User: The target is a PqqD family protein from Paenibacillus.

Target sequence: MKLISGFSLRTIADSRVVVPVGETTINFKGMITLNGSGAFLWEQLGTDKTETELVLALQDEYEIDEQTALLDVKQFVEVLSRAGFLQ

Starting nanobody, numbered sequentially along the chain: EVQLVESGGGLVQPGGSLRLSCAASGRTDNVFYMGWYRQAPGKGRELVAGINLPRGRTGYADSVKGRFTISRDNAKNTLYLQMNSLRPEDTAVYYCAFESIDLASLSNEALLYWGQGTLVTVSS

Modelled complex:
Amino acid sequence: MKLISGFSLRTIADSRVVVPVGETTINFKGMITLNGSGAFLWEQLGTDKTETELVLALQDEYEIDEQTALLDVKQFVEVLSRAGFLQ
Amino acid sequence: EVQLVESGGGLVQPGGSLRLSCAASGRTDNVFYMGWYRQAPGKGRELVAGINLPRGRTGYADSVKGRFTISRDNAKNTLYLQMNSLRPEDTAVYYCAFESIDLASLSNEALLYWGQGTLVTVSS
Repeated sequence: MKLISGFSLRTIADSRVVVPVGETTINFKGMITLNGSGAFLWEQLGTDKTETELVLALQDEYEIDEQTALLDVKQFVEVLSRAGFLQ
Repeated sequence: EVQLVESGGGLVQPGGSLRLSCAASGRTDNVFYMGWYRQAPGKGRELVAGINLPRGRTGYADSVKGRFTISRDNAKNTLYLQMNSLRPEDTAVYYCAFESIDLASLSNEALLYWGQGTLVTVSS
């Protein structure tokens, strides 16, 4: 799984924010604020990743157990997939 | 967080036209989907037309293709439905819906917001 093109992750003040770039700005004028783990997962999805790879990356970054990391990854990916952010 | 107000419904003869509007207020910068739905008496709510904003794609129910057009005004956060060649079976309460992403909270979710509806009656 991998993010669609046309979005960039920025840091604005103390917030991590996804903004449209290029032609995407024609259809989407807003921005999406991410929490810390969401921003981390967004960066990981800049390249093709499996669910297992995302879970391992999240555990390595945040010192959480596998079940918690799996639920967080599943929720994040499901919302991105439904919203149309994944290829 | 998002409030939606539909307008433009009314009574129209078969073959006529109406244009529905949906004005959005509140926070709309995280909205990824906008759509029109309808509910006829005694039936479930059904999708009429929708726009996915990240992909820039529109979709229509088969029953309205070629007759209805969804559009929006990017500057005003207003969603439109142009309804042409109206038929008695288009009689329904029409609802707009916006869907937003909340990825800053602990729960990572999409939230669906509905308007109150506007009645369209197509009758002789």

All structures and binding effects here are model predictions, and experiments might show something different.

The first candidate is S105L, in the binder's CDR3, where the backbone of Ser105 hydrogen-bonds to target Asn35. What happens?

Advisor: It is a poorer predicted binder, so the starting design remains the parent sequence. The complex cannot be placed reliably, which leaves no contacts to explain why.

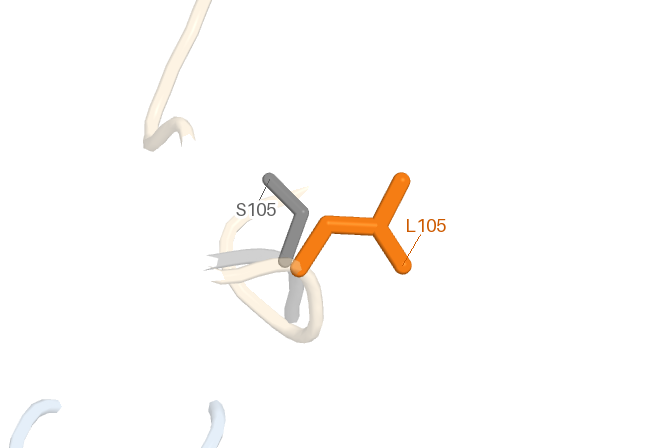
S105L, with no target residue near enough to draw; close-ups show the old side chain in gray, the new in orange and target residues in blue. The close-ups each come from a single predicted structure, whose polar contacts are dashed; the discussion ignores those that don't recur across predictions.

User: What about R55G with A104V? In CDR2, Arg55 rests against target Gly84 and hydrogen-bonds to the backbone of Gly84 and Leu86. In CDR3, Ala104 lies against target Thr33, and their backbones form a hydrogen bond.

Advisor: The pair is predicted to weaken binding and is dropped. Again the pose is uncertain. Glycine cannot make arginine's side-chain bonds, a plausible cost, but valine could also be responsible.

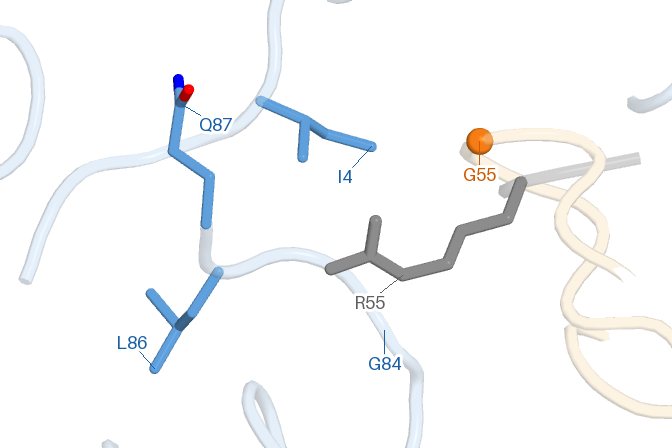
R55G beside target Ile4, Gly84, Leu86 and Gln87.

User: And P54V with A104S? Pro54, in CDR2, sits against target Phe7 and Phe85, while Ala104 has that contact with Thr33.

Advisor: This is a far better predicted binder and becomes the parent sequence. Val54 keeps both aromatic neighbors and adds target Gly84, while Ser104 preserves the Thr33 contacts. Valine may fit this hydrophobic patch more snugly or relax the loop, although the gain cannot be assigned to either substitution alone.

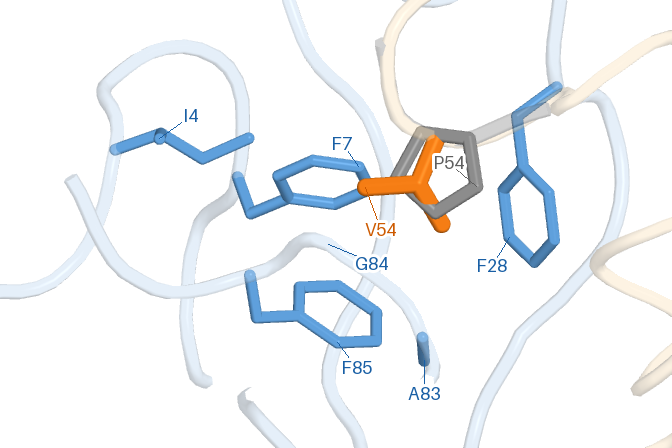
P54V among target Phe7, Phe28, Gly84 and Phe85.

User: How does L103N fare? Leu103, in CDR3, nestles among target Ile32, Leu34, Phe76 and Val79, with a backbone-to-backbone hydrogen bond to Asn35.

Advisor: Predicted binding weakens, so leucine stays. Asn103 instead touches target Thr33 and bonds to its backbone. The loop rearranges: binder Ser104 and Ser105 lose their contacts, while Leu106 and Asn108 bond to target Asn35, and Ser107 to target Gln75. Those polar contacts apparently cannot make up for vacating a hydrophobic pocket.

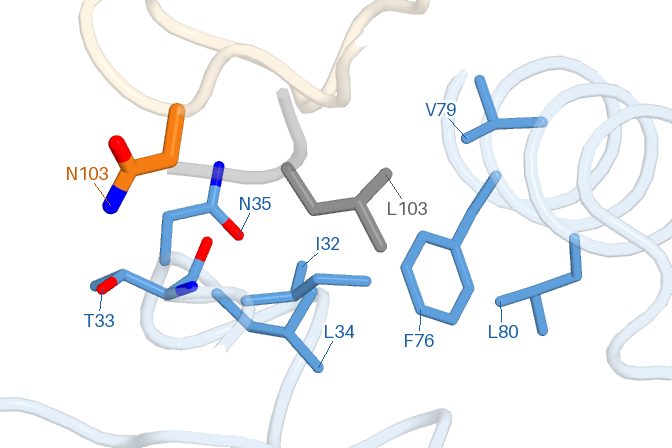
L103N with target Ile32, Thr33, Leu34, Phe76 and Val79.

User: Consider D29R with V54L. Asp29, in CDR1, pairs its backbone with that of target Met31, and Val54 touches target Phe7, Gly84 and Phe85.

Advisor: Together they are predicted to weaken binding greatly, and neither is kept. Arg29 pairs with target Gly30 instead, and binder Asn30 takes over bonding to the Met31 backbone. Leu54 retains Phe85 but trades Phe7 and Gly84 for Phe28 and Ala83. Either the shifted pairing or leucine's extra length could be the cause.

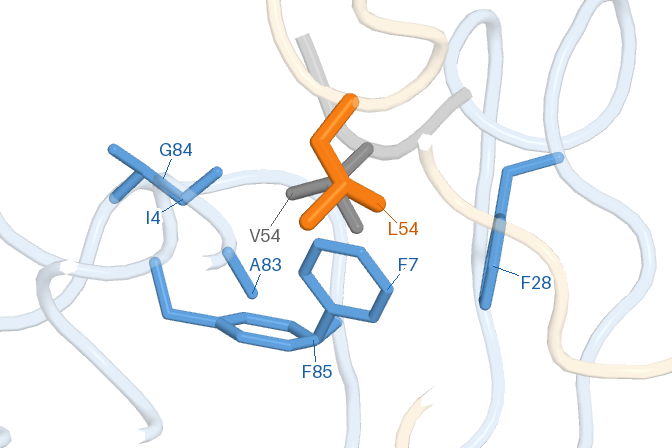
V54L near target Phe7, Phe28, Ala83, Gly84 and Phe85.

User: What does N52V do? Asn52, in CDR2, hydrogen-bonds to the backbone of target Ala83.

Advisor: It gives a much poorer predicted binder and is discarded. Val52 only grazes target Arg82, Ala83 and Gly84, and binder Val54 slips from Gly84 toward Phe28. Valine's side chain cannot hydrogen-bond, so the loop probably loses an anchor at the end of the target's helix.

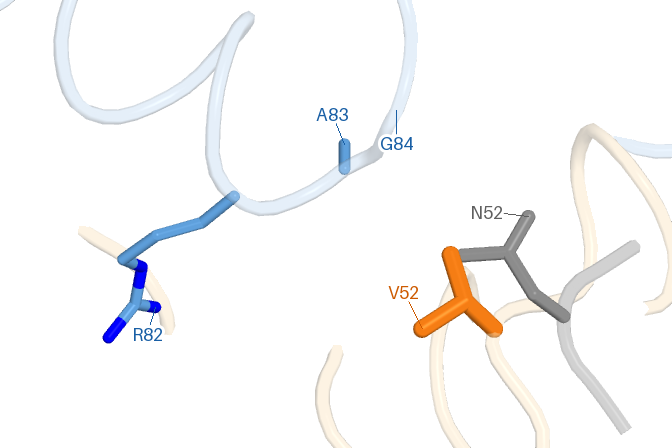
N52V beside target Arg82, Ala83 and Gly84.

User: Take R27F with N108D. Arg27, in CDR1, has no consistent partner on the target, and Asn108, in CDR3, just brushes target Asn35, Phe76 and Val79.

Advisor: Predicted binding is essentially unchanged, so the parent sequence stands. Phe27 finds no lasting partner either. Asp108 lies against target Gln75 and Phe76, its backbone bonding to Gln75, and binder Val54 replaces Leu53 against target Phe28. Perhaps the cost of placing a charge by a hydrophobic surface offsets the added contact.

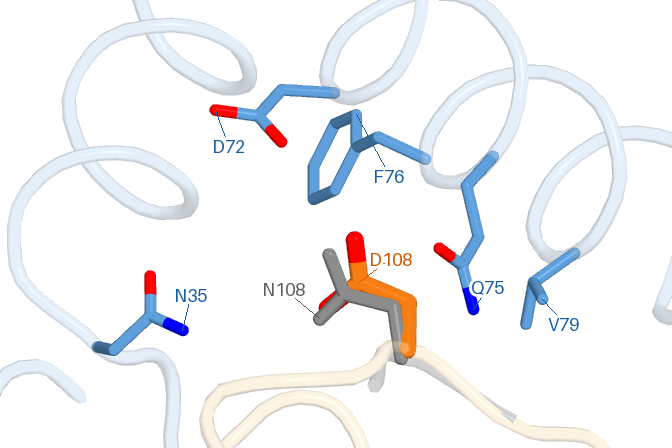
N108D with target Asn35, Gln75, Phe76 and Val79.

User: What of G56L with S104P? Gly56, in CDR2, lightly touches target Asn27, while Ser104 lies against target Thr33 and pairs with its backbone.

Advisor: This candidate is a far poorer predicted binder and is set aside. Leu56 presses against Asn27, but Pro104 loses hold of the target. Among other shifts, binder Asp29 parts from target Met31, and binder Leu53 from target Phe28. Proline has no backbone NH and may disrupt the Thr33 pairing, though the bulk added at position 56 could also displace the binder.

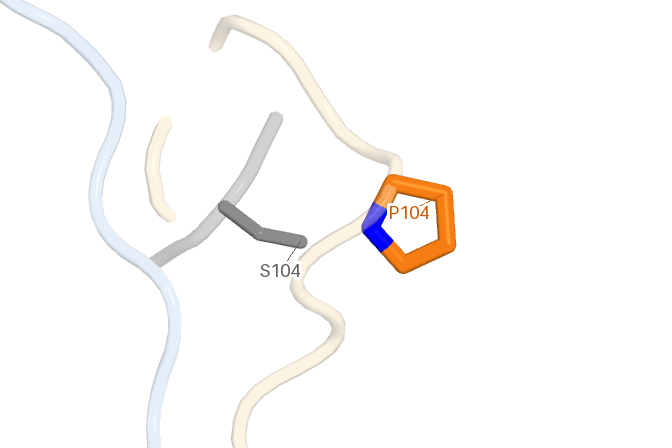
S104P, with the old binder superimposed on the new pose and no target residue near enough to draw.

User: And D29S with L53M? Asp29 has its backbone bond to target Met31, and Leu53, in CDR2, leans on target Phe28.

Advisor: They make no appreciable difference to predicted binding and are not adopted. Ser29 keeps the Met31 bond, which needs only the backbone, and Met53 still meets Phe28. Methionine seems a reasonable hydrophobic stand-in for leucine here.

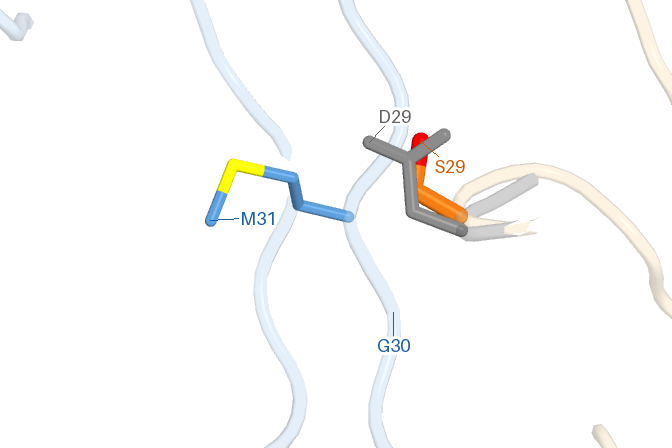
D29S beside target Gly30 and Met31.

User: Suppose L53S is combined with R55G. Leu53 contacts target Phe28, and Arg55 bonds to the backbone of target Gly84 and Leu86.

Advisor: Binding is predicted to weaken sharply, and both are rejected. No trustworthy pose emerges. Shrinking these side chains together may strip CDR2 of both hydrophobic and polar support, but that is an inference from the parent's contacts.

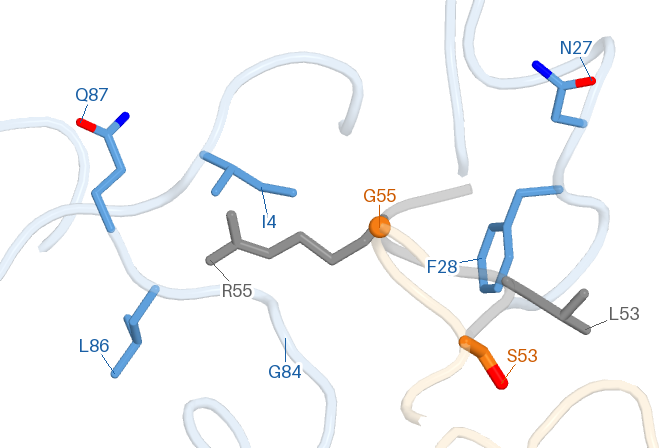
R55G and L53S with target Phe28, Gly84, Leu86 and Gln87.

User: How about N52L, at the asparagine that bonds to the backbone of target Ala83?

Advisor: The result is a much poorer predicted binder, so Asn52 stays. Leu52 merely skims target Arg82, and binder Val54 takes Leu53's place against target Phe28. Leucine is close to asparagine in size, so this result and the valine one suggest that the polar amide is what matters.

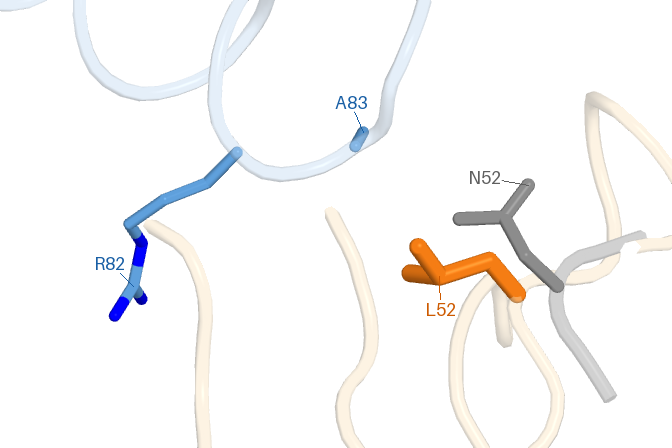
N52L near target Arg82 and Ala83.

User: What happens with N108P? Asn108 makes only glancing contact with target Asn35, Phe76 and Val79.

Advisor: It is predicted to strengthen binding and joins the parent sequence. Pro108 settles against Gln75, Phe76 and Val79 on the target's helix, and binder Glu99 draws closer to target Arg82. The nonpolar ring probably suits this surface better than asparagine or aspartate, and it may also stiffen CDR3.

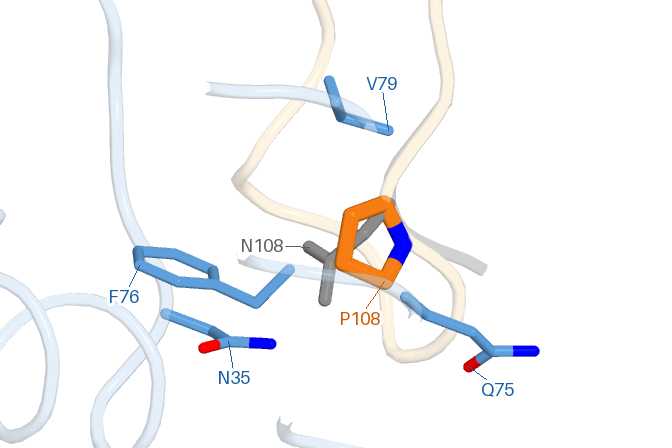
N108P with target Asn35, Gln75, Phe76 and Val79.

User: And L103G? Leu103 occupies the pocket of target Ile32, Leu34, Phe76 and Val79 and pairs with the Asn35 backbone.

Advisor: That makes a poorer predicted binder, and leucine is retained. Gly103 forms backbone bonds with target Thr33 and Asn35 but has no side chain to fill the pocket. Binder Phe32 and Glu99 also ease away from target Arg82, and binder Pro108 from target Val79. As with asparagine, hydrogen bonds seem unable to replace the buried hydrophobic group.

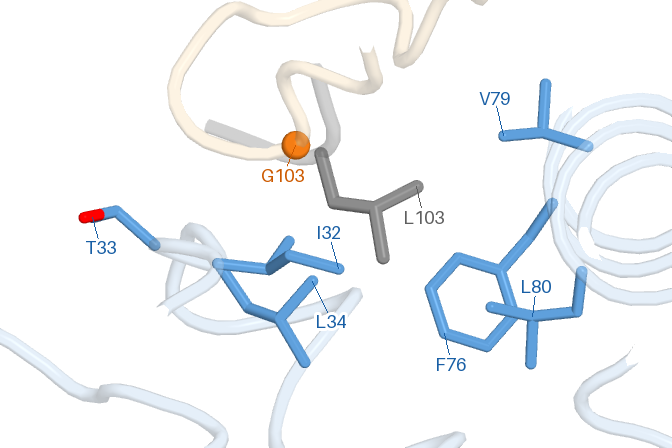
L103G with target Ile32, Leu34, Phe76, Val79 and Leu80.

User: Consider R27S with L53S. In the current parent, Arg27 grazes target Met31, and Leu53 rests on target Phe28.

Advisor: Predicted binding is weaker, so neither is carried forward. Ser27 has no stable contact. Ser53 still touches Phe28, now joined by binder Val54, while binder Glu99 sits less closely against target Arg82. Serine probably covers the aromatic ring less well than leucine, although its effect is not isolated.

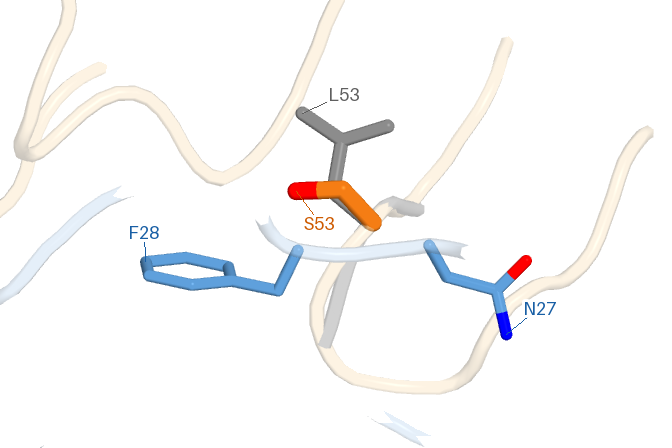
L53S beside target Asn27 and Phe28.

User: What about R55Q with L103F? Arg55 bonds to the backbone of target Gly84 and Leu86, and Leu103 sits among target Ile32, Leu34, Phe76 and Val79.

Advisor: The combination is predicted to weaken binding severely and is dropped. Gln55 holds Gly84 but loses Leu86. Phe103 keeps leucine's contacts and reaches target Leu80, while binder Ile101 picks up target Ala83. The shorter, uncharged glutamine may grip less well, or the ring may crowd the pocket; this candidate cannot separate the two.

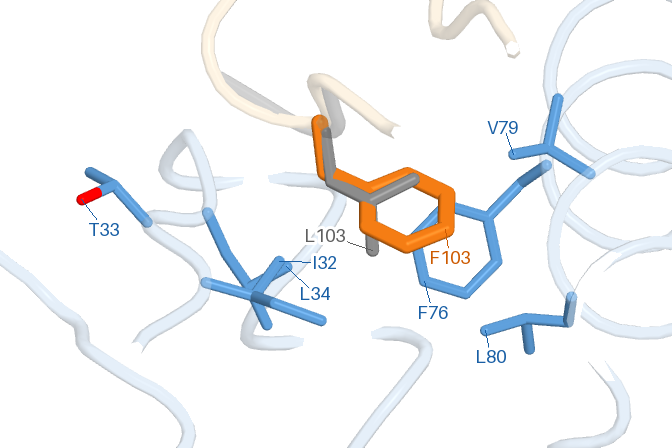
L103F among target Ile32, Leu34, Phe76, Val79 and Leu80.

User: How do R27Q and F32S fare? Both are in CDR1, where Arg27 brushes target Met31 and Phe32 lies across target Arg82 and Ala83.

Advisor: They yield a poorer predicted binder, and the parent sequence stands. Gln27 makes no persistent contact, and Ser32 only skims target Phe28 and Ala83. Binder Val54 and Ile101 gain contact with those target residues, respectively. Losing the ring's cover over the helix end is the likelier cause, since Arg27 does so little at the interface.

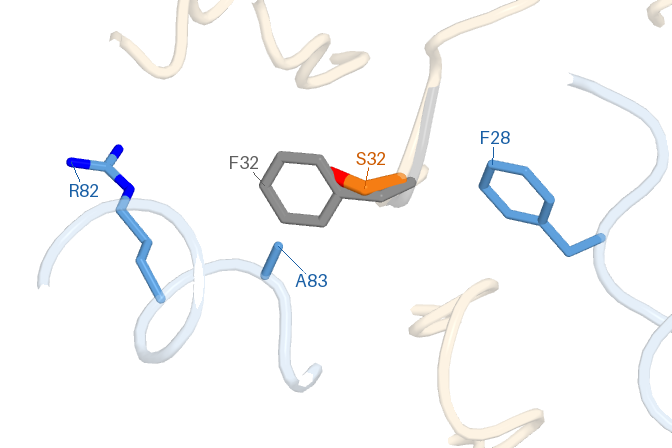
F32S with target Phe28, Arg82 and Ala83.

User: And S105D, where the serine's backbone bonds to target Asn35?

Advisor: Predicted binding stays about level, so serine remains. Asp105 makes the same backbone bond, and its charged side chain finds no partner, which may be why little changes.

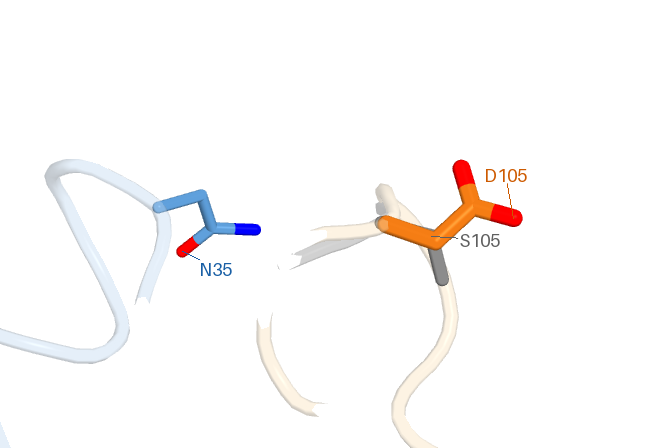
S105D beside target Asn35.

User: Take E109K with A110I, both in CDR3. Glu109 lightly touches target Val79, and Ala110 grazes target Val79 and Arg82.

Advisor: This is a better predicted binder and becomes the parent sequence. Lys109 remains peripheral, while Ile110 fits against Val79 and Arg82. Binder Phe32 and Glu99 sit less snugly on Arg82, though the Glu99 salt bridge persists, and binder Leu103 loses Val79. Isoleucine's larger nonpolar surface is a plausible source of the gain, but the charge reversal may contribute too.

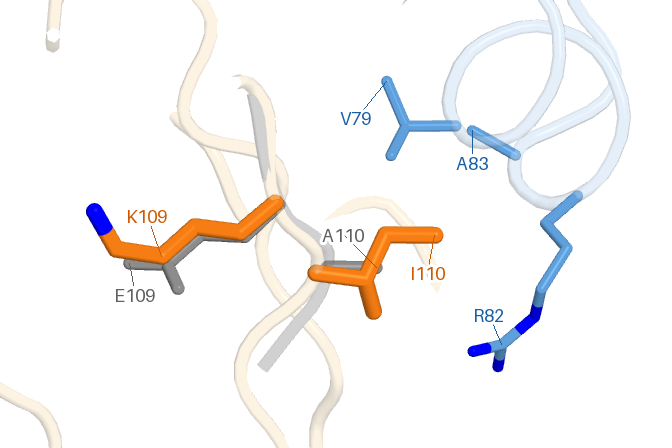
A110I and E109K near target Val79, Arg82 and Ala83.

User: What does S105L do alongside L106P? Ser105 has its backbone bond to target Asn35, which neighboring Leu106 only brushes.

Advisor: The candidate is neither a better nor a poorer predicted binder, and is not adopted. Leu105 keeps the bond and reaches target Ser37, Gly38, Leu41, Leu58, Asp72 and Phe76, while Pro106 grazes Asp72. Binder Leu103 gains target Trp42 but loses its Asn35 bond, and binder Ser104 moves from target Thr33 to Asn35. The new packing may simply balance the disturbed backbone pairing. Since S105L alone weakens predicted binding in the starting design, its effect seems to depend on the surrounding sequence.

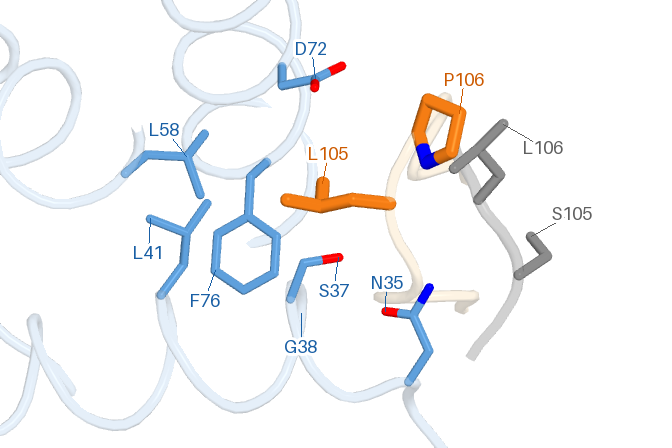
S105L and L106P, with the old binder superimposed on the new pose, near target Asn35, Leu41, Leu58, Asp72 and Phe76.

User: Which design comes out best overall?

Advisor: The one carrying P54V, A104S, N108P, E109K and A110I. It is a far better predicted binder than the starting nanobody, and its interface is modelled with confidence.

Final sequence: EVQLVESGGGLVQPGGSLRLSCAASGRTDNVFYMGWYRQAPGKGRELVAGINLVRGRTGYADSVKGRFTISRDNAKNTLYLQMNSLRPEDTAVYYCAFESIDLSSLSPKILLYWGQGTLVTVSS

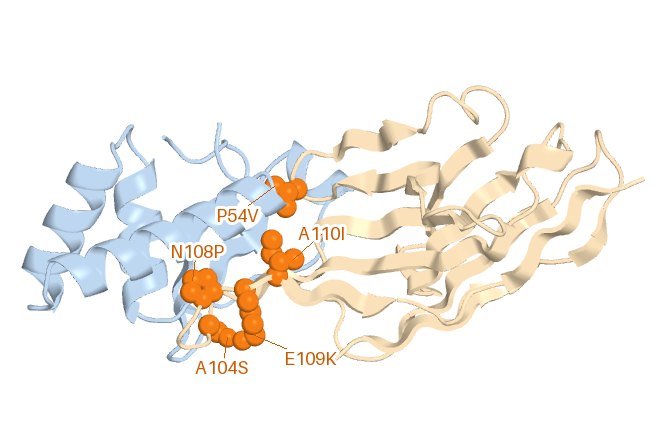
The whole final complex, with the target in pale blue, the binder in pale orange and side chains that differ from the start as orange spheres.

User: What does this target want from a binder?

Advisor: The predictions favor hydrophobic contacts held in place by hydrogen bonds to the target's backbone. In CDR3, they favor leucine at 103 in the pocket of target Ile32, Leu34 and Phe76, a small residue at 104 pairing with target Thr33, and proline at 108 against the helix. Isoleucine at 110 extends that cover to target Val79 and Arg82, though it is tested only with Lys109.

In CDR2, they favor asparagine at 52 for the backbone of target Ala83, leucine or methionine at 53 for target Phe28, and valine at 54 for target Phe7 and Phe85. Arginine at 55 reaches the backbone of target Gly84 and Leu86. In CDR1, Phe32 covers target Ala83, while position 29 contributes through its backbone. Binder Arg72, Glu99 and Ile101 also make contacts but are never varied.

The clearest things to avoid are valine or leucine at 52 and asparagine or glycine at 103. Serine at 32 or 53, replacements for Arg55, arginine at 29, leucine at 54 or 56, phenylalanine at 103, and valine or proline at 104 also look risky, though each appears only in a pair. Added contacts alone do not ensure stronger predicted binding, especially when the existing backbone bonds shift.